# Designing a minibinder against a Sphingobacterium CinA domain

A cysteine sits on one of the target's strands, close to the valines and leucines of a neighboring strand and helix, with glutamate and lysine side chains nearby. The target is a CinA C-terminal domain-containing protein from Sphingobacterium, and the sequence used may be just one domain of it.

Target sequence: MKINEKKLNRIGEQIKLKGYKMSLAESMPAGFFTSIWSLQTESGNYLHGSIVCYAEKIKKEVLKVPGSLIDQYSAESKQVTEAMLVGLAKVIPADIHIAVTGKAFSDSEENSNSIRGDVFLCISCKNKVISQKFQYSSRNAAHIFISAFNTSLDILESLLFK

Starting minibinder, 89 residues: MYRLEIDVRNDSGELLEPLEYELPEEDASNSDIFKLVLKILDALDADDVTVTARLFDDDDDEPISKQEVRTIPVDKLIARVLNDDDDDD

All structures and binding outcomes described here came from a prediction model, and none was measured.

In the starting design, the binder's fourth strand paired through its backbone with the target strand running from Asn127 to Lys133. The binder's first helix lay against target Phe134, Thr151, Asp154, Ile155 and Ser158, and its second helix against target Glu82, Ala83 and Val86. Each new design was built on and compared with the best one so far, called the reference.

## The second helix and the fourth strand

The first design changed binder Pro73 to Ala and Leu77 to Tyr, and predicted binding was greatly reduced. Leu77 had rested against target Glu82, Val86 and Val129, while Pro73 only grazed target Asn127. The model could not place the variant with confidence, so there were no new contacts to read. Tyrosine's hydroxyl may have lacked room or a partner, or losing the rigid proline may have loosened the turn into the second helix. Neither substitution was kept.

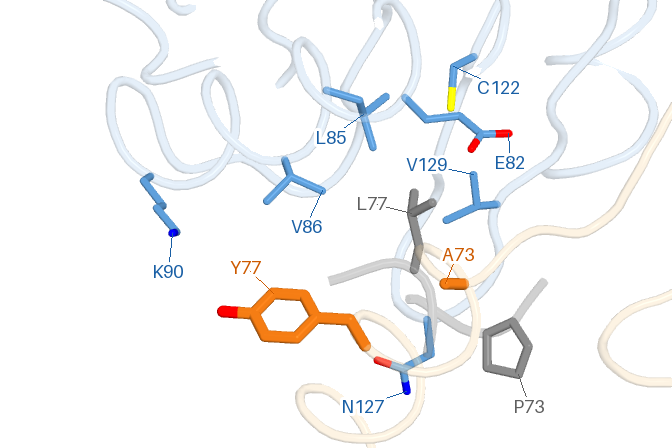
Binder Leu77 to Tyr and Pro73 to Ala, overlaid on the earlier pose near target Glu82, Val86, Asn127 and Val129, with old side chains gray, new ones orange and target residues blue. Only one of the repeated predictions is pictured each time, with dashes for its possible hydrogen bonds; the text follows the consensus of the predictions, so the two can differ.

Binder Glu68 to Ser together with Leu77 to Phe improved predicted binding. Phe77 kept the leucine's partners and also reached target Cys122, so the larger ring plausibly filled this mostly nonpolar pocket more fully. Ser68 gave up a salt bridge to target Lys78 and a backbone hydrogen bond to Lys133, and only brushed Gln132. Elsewhere, binder Asp42 gained a hydrogen bond to target Ser158 and binder Asp47 a salt bridge to target Lys128, while binder Phe34 lost some packing. The credit could not be divided between the substitutions, and both entered the new reference.

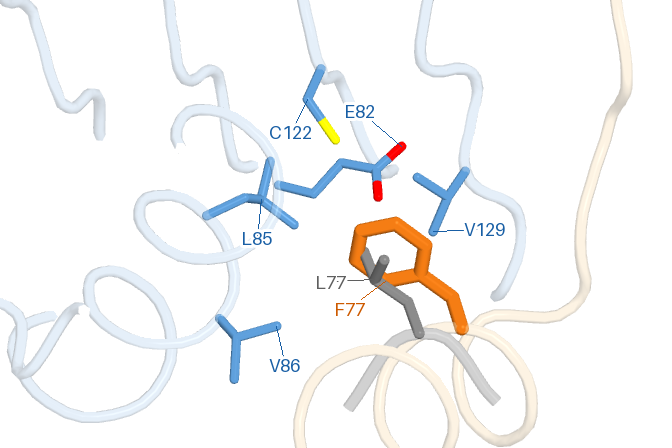
Binder Leu77 to Phe among target Glu82, Leu85, Val86, Cys122 and Val129.

With binder Ile78 to Val and Leu82 to Met, predicted binding was essentially unchanged. The shorter Val78 no longer reached target Val86, but Met82 settled against it, where the leucine had made only glancing contact with Val86 and Lys90. One nonpolar contact may simply have replaced another. The reference stayed as it was.

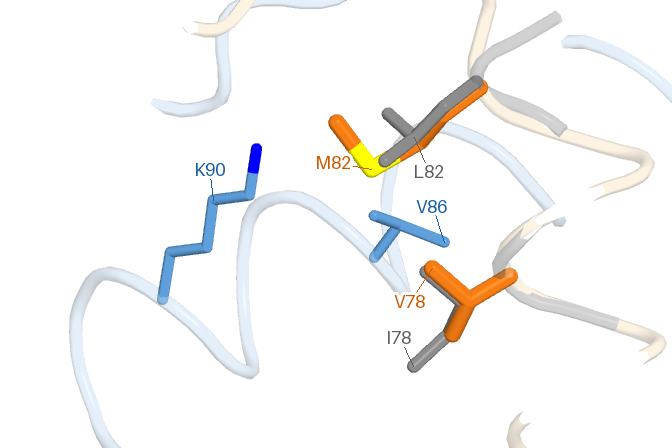
Binder Leu82 to Met and Ile78 to Val beside target Val86 and Lys90.

The design carrying binder Phe77 to Arg and Leu82 to Phe ranked far lower and was dropped. No reliable arrangement of the complex emerged. Although target Glu82 might seem to invite an arginine, the rest of the pocket is largely nonpolar, and burying a charge there would be expected to cost a great deal. The added bulk at binder position 82 could also have contributed.

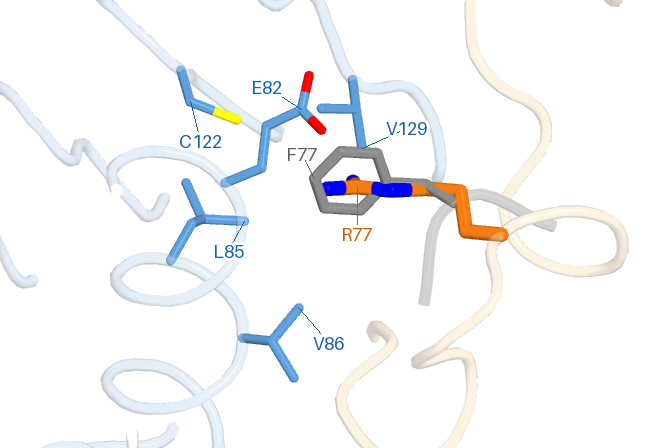
Binder Phe77 to Arg, overlaid on the earlier pose, with target Glu82, Leu85, Val86, Cys122 and Val129.

Changing binder Val69 to Leu and Phe77 to Met was disfavored by the calculation. Leu69 made firmer contact with target Ile130 and Gln132 than the valine had. Met77 still touched target Glu82, Cys122 and Val129 but missed Val86, suggesting that a slender, flexible chain filled the pocket less well than a ring. Binder Asp42 also came away from target Ser158, while binder Asp45 found a salt bridge to target Lys128. The pair was not carried forward.

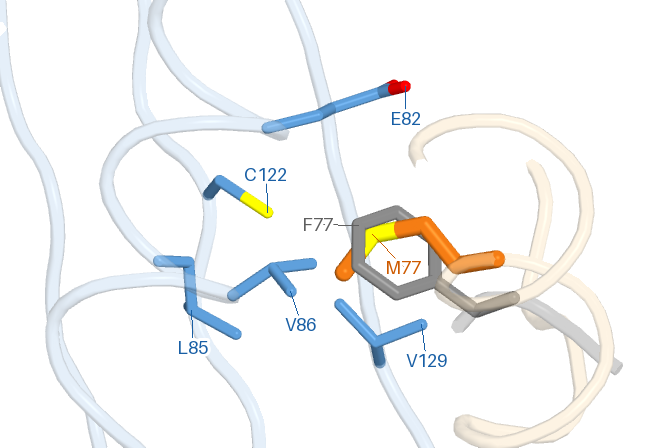
Binder Phe77 to Met with target Glu82, Leu85, Val86, Cys122 and Val129.

## The first helix and the flanks of the pocket

On its own, binder Lys35 to Glu reduced predicted binding. The lysine had lain against target Asp154. The glutamate formed a salt bridge with target Lys7 but also brought a negative charge close to Asp154, and that repulsion may have outweighed the gain. Farther away, binder Ile78 slipped off target Val86. A new salt bridge has to be weighed against all the charges around it, and here Lys35 was retained.

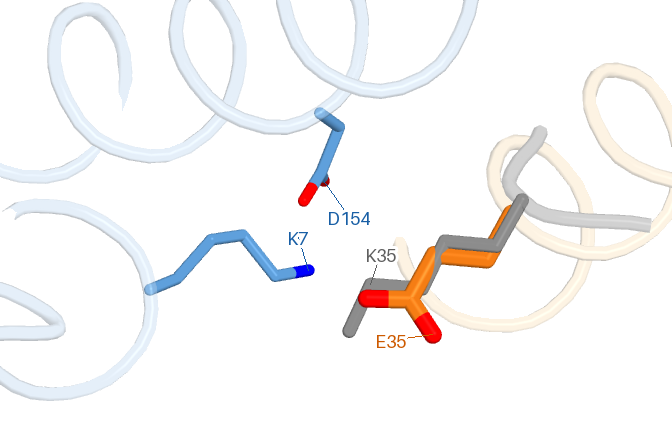
Binder Lys35 to Glu near target Lys7 and Asp154.

Binder Ala46 to Gln combined with Val81 to Ala was predicted to be harmful. Ala46 had only skimmed target Lys128, and the glutamine found no lasting partner. Val81 had covered target Glu82, Ala83 and Val86, whereas alanine reached only Glu82, and binder Ile78 lost Val86 as well. Thinner packing on this target helix was the likelier cause, though the two substitutions were not separated. Both were discarded.

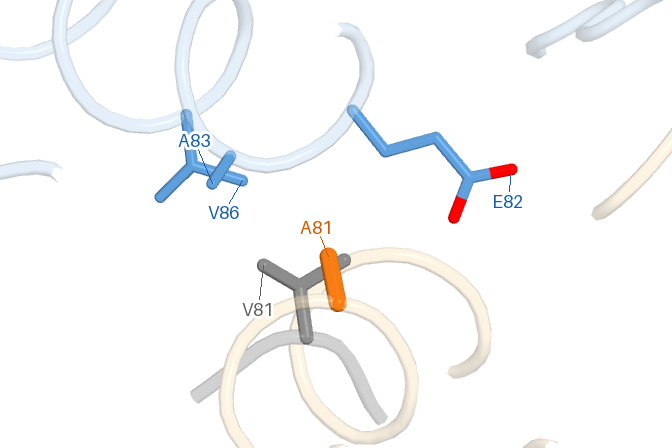
Binder Val81 to Ala against target Glu82, Ala83 and Val86.

Another design returned binder Ser68 to Glu and changed Phe77 to Met, and it ranked lower. Glu68 made a backbone hydrogen bond to target Gln132 without recovering its original salt bridge. Met77 touched target Glu82, Leu85, Cys122 and Val129 and again missed Val86. Binder Asp45 gained a salt bridge to target Lys162, and binder Thr71 lost contact with target Lys128. Methionine had now fared worse with different companion substitutions, which pointed toward a preference for phenylalanine without proving it. The reference was kept.

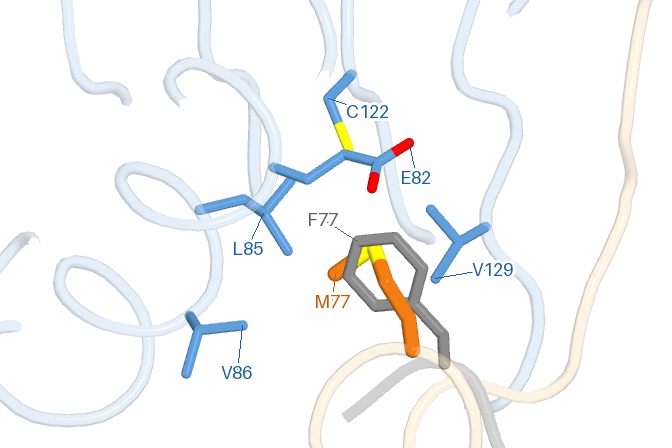
Binder Phe77 to Met shown with target Glu82, Leu85, Val86, Cys122 and Val129.

When binder Asp47 to Gln was paired with Ser68 to Leu, the calculation strongly disfavored the result. Neutral Gln47 still lay against target Lys128 but could not form the aspartate's salt bridge. Leu68 made a hydrogen bond to target Gln132 through its backbone, with no packing to show for its larger side chain. Binder Asp42 lost target Ser158, and binder Thr71 lost target Lys128. Weaker anchoring along this edge may explain the fall, but neither substitution could be singled out, and neither was adopted.

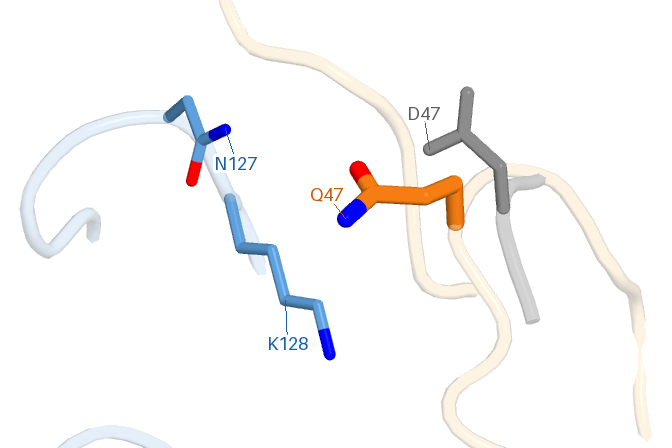
Binder Asp47 to Gln beside target Asn127 and Lys128.

Predicted binding was reduced by the single substitution of binder Val81 to Leu. The leucine held on to target Glu82 and Val86 but lost Ala83, and binder Ile78 again left Val86. Taken with the alanine design, this suggested that valine's compact, branched shape suited the surface better than a shorter or a longer chain. Val81 remained.

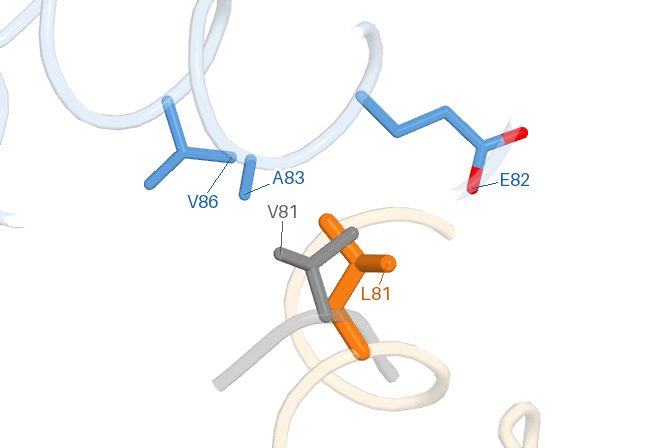
Binder Val81 to Leu against target Glu82, Ala83 and Val86.

Binder Phe34 to Val with Asp42 to Trp was predicted to be roughly harmless. Val34 kept target Phe134 but lost Thr151 and Ile155. Trp42 gave up the aspartate's hydrogen bond to target Ser158, yet spread across Ser158, Phe161 and Lys162, making hydrogen bonds with the last two. Binder Leu38 gained contact with target Ile155 and Ser158, binder Asp45 replaced Asp47 as the partner of target Lys128, and binder Phe77 and Ile78 both lost target Val86. Gains and losses may have canceled, and the reference did not change.

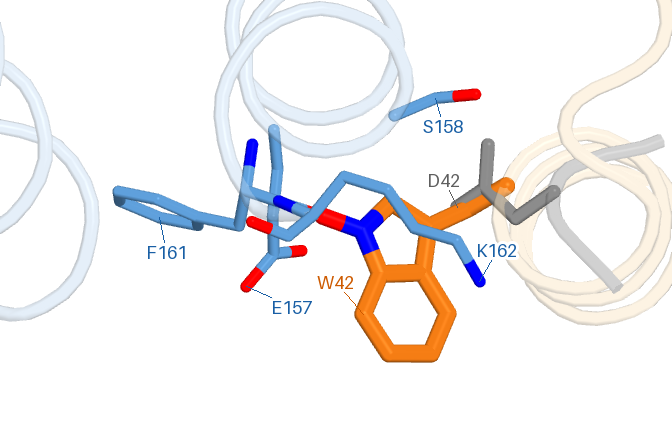
Binder Asp42 to Trp with target Glu157, Ser158, Phe161 and Lys162.

## The binder's tail and the rim of the site

In the binder's acidic tail, Asp86 to Phe was predicted to be helpful. The aspartate had hardly touched target Tyr73, whereas the phenylalanine lay against target Leu69, Gln79 and Glu82. The ring probably extended the buried surface, since it could cover both the leucine and the nonpolar stems of the polar side chains. Removing a negative charge from the neighborhood of Glu82 may have helped too. This substitution earned the credit alone, and the design became the reference.

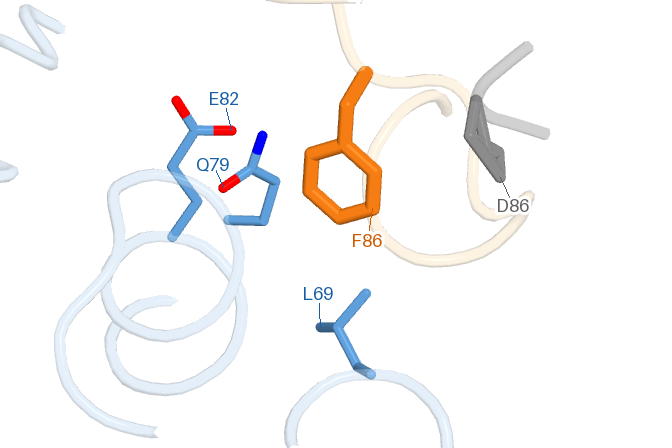
Binder Asp86 to Phe with target Leu69, Gln79 and Glu82, the earlier binder overlaid on the new pose.

Binder Asp32 to Pro, in the first helix, ranked lower and was set aside. Neither residue had any lasting contact with the target, so local contacts did not explain the result. Proline lacks a backbone amide hydrogen and may have disturbed the helix. An indirect effect would fit the losses seen elsewhere: a backbone hydrogen bond from binder Ala46 to target Lys128, and the packing of binder Ile72 on target Val129.

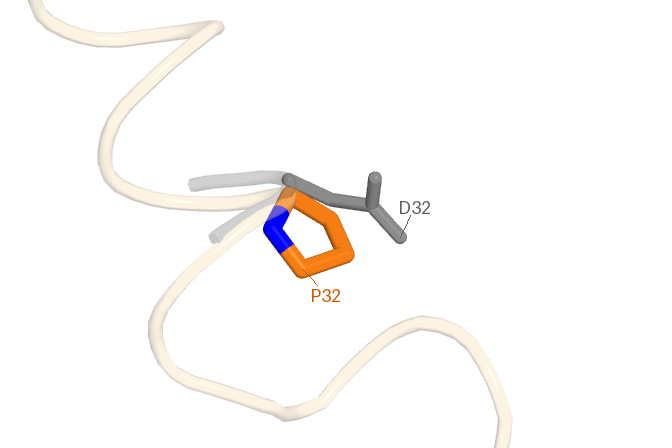
Binder Asp32 to Pro, with no target residue near enough to draw.

The combination of binder Thr71 to Leu and Arg80 to Lys was favored by the calculation. Thr71 had made only marginal contact with target Val129 and Ile130, while Leu71 nestled against Lys128, Ile130 and Lys162. Lysines have long hydrocarbon stems, so they can form a good wall for a leucine. Lys80 made a salt bridge to target Glu82, where the arginine had had no regular partner. The backbones of binder Leu41 and Leu44 gained hydrogen bonds to target Lys162, although binder Ala46 lost target Lys128 and binder Ile78 lost target Val86. Both substitutions went into the new reference.

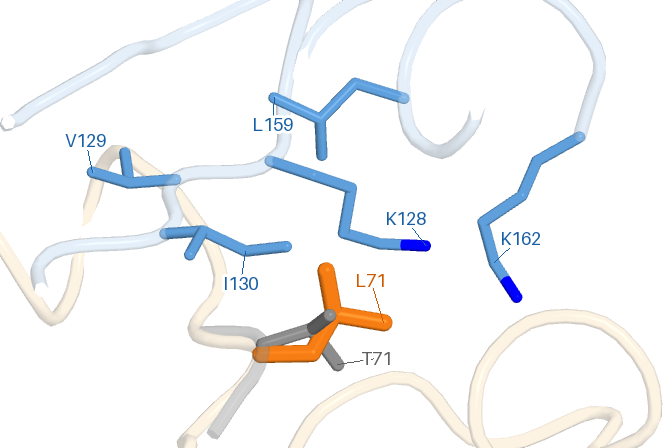
Binder Thr71 to Leu among target Lys128, Val129, Ile130, Leu159 and Lys162.

Binder Lys80 to Met left predicted binding about the same. The salt bridge to target Glu82 disappeared, the methionine found no stable contact, and binder Ile78 returned to target Val86. The salt bridge therefore seemed dispensable, which made Leu71 the more probable source of the preceding gain. The reference kept Lys80.

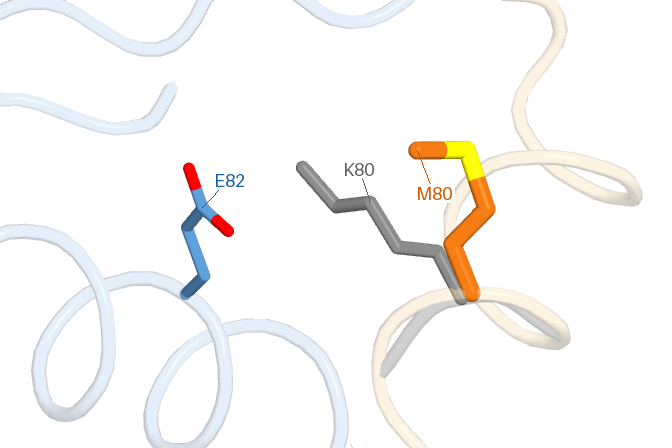
Binder Lys80 to Met near target Glu82.

Changing binder Leu71 to Glu and Phe77 to Asn was predicted to be very harmful. Leu71 had sat against target Ile130 and its flanking lysines, and Phe77 had filled the pocket of target Glu82, Leu85, Val86, Cys122 and Val129. With polar residues at both positions, the model found no dependable way to dock the binder. Lost nonpolar packing was the probable cause, though each position's share was unknown. The design was dropped.

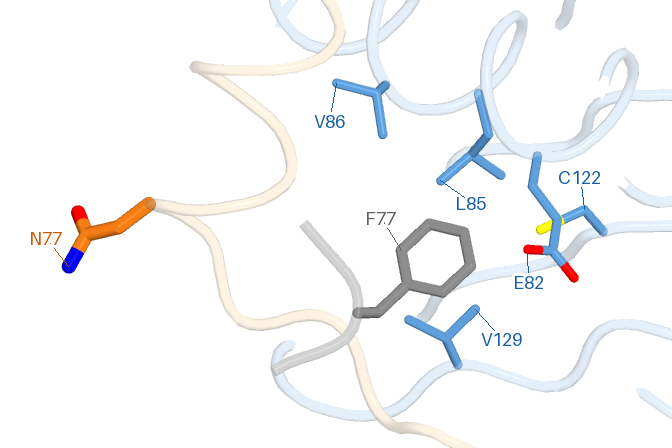
Binder Phe77 to Asn, overlaid on the earlier pose, with target Glu82, Leu85, Val86, Cys122 and Val129.

Binder Leu41 to Trp sharply reduced predicted binding and was not kept. Leu41 had hydrogen-bonded to target Lys162 through its backbone, which tryptophan could in principle also do, so that contact did not explain the outcome. The variant's placement was too uncertain to interpret. The bulky ring may have crowded the interface or disrupted the binder's own packing.

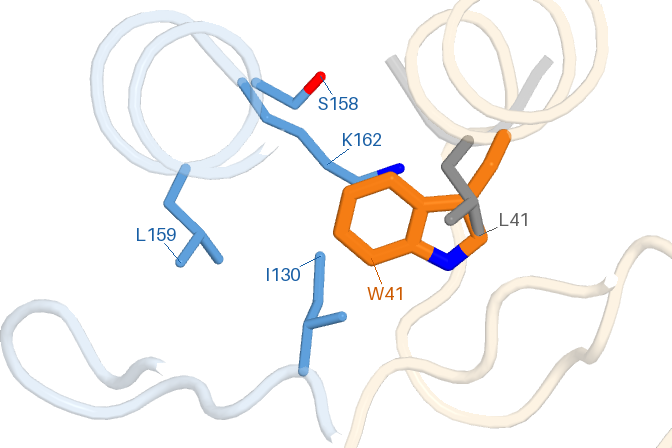
Binder Leu41 to Trp near target Ile130, Ser158, Leu159 and Lys162.

## The interface as a whole

The best design carried Glu68 to Ser, Thr71 to Leu, Leu77 to Phe, Arg80 to Lys and Asp86 to Phe. It ranked far higher than the starting design, and its interface was predicted with confidence.

Final sequence: MYRLEIDVRNDSGELLEPLEYELPEEDASNSDIFKLVLKILDALDADDVTVTARLFDDDDDEPISKQSVRLIPVDKFIAKVLNDDFDDD

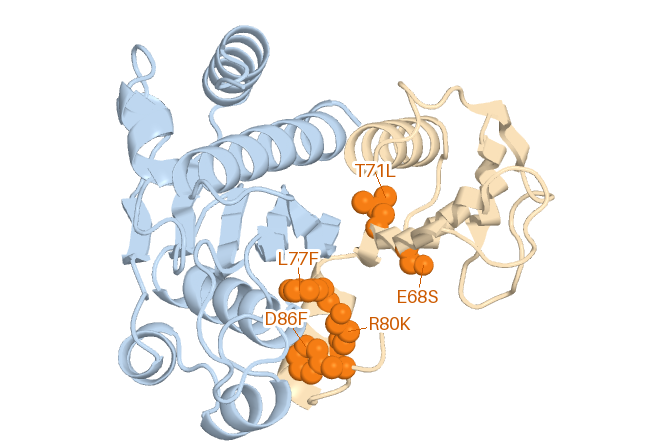
The final complex, with the target pale blue, the binder pale orange and the side chains that differ from the start shown as orange spheres.

The predictions favored nonpolar side chains of the right shape, arranged around the backbone pairing of binder Ile72 and Val74 with target Val129 and Asn127. Phenylalanine was preferred at binder position 77, in the pocket around target Cys122, although every change there came with a second substitution. Valine suited binder position 81 over target Ala83 and Val86, leucine suited position 71 against target Ile130, and phenylalanine suited position 86 against target Leu69. At the rim, the best design kept binder Asp42 on target Ser158 and binder Asp47 on target Lys128. Binder position 80 tolerated losing its charge, and the pairs of changes at 78 and 82 and at 34 and 42 made little difference.

The calculation disfavored designs with tyrosine, arginine, asparagine or methionine at binder position 77, and one that paired a neutral residue at 47 with leucine at 68. It also argued against a negative charge at binder position 35 beside target Asp154, a longer side chain at 81, proline at 32 and tryptophan at 41.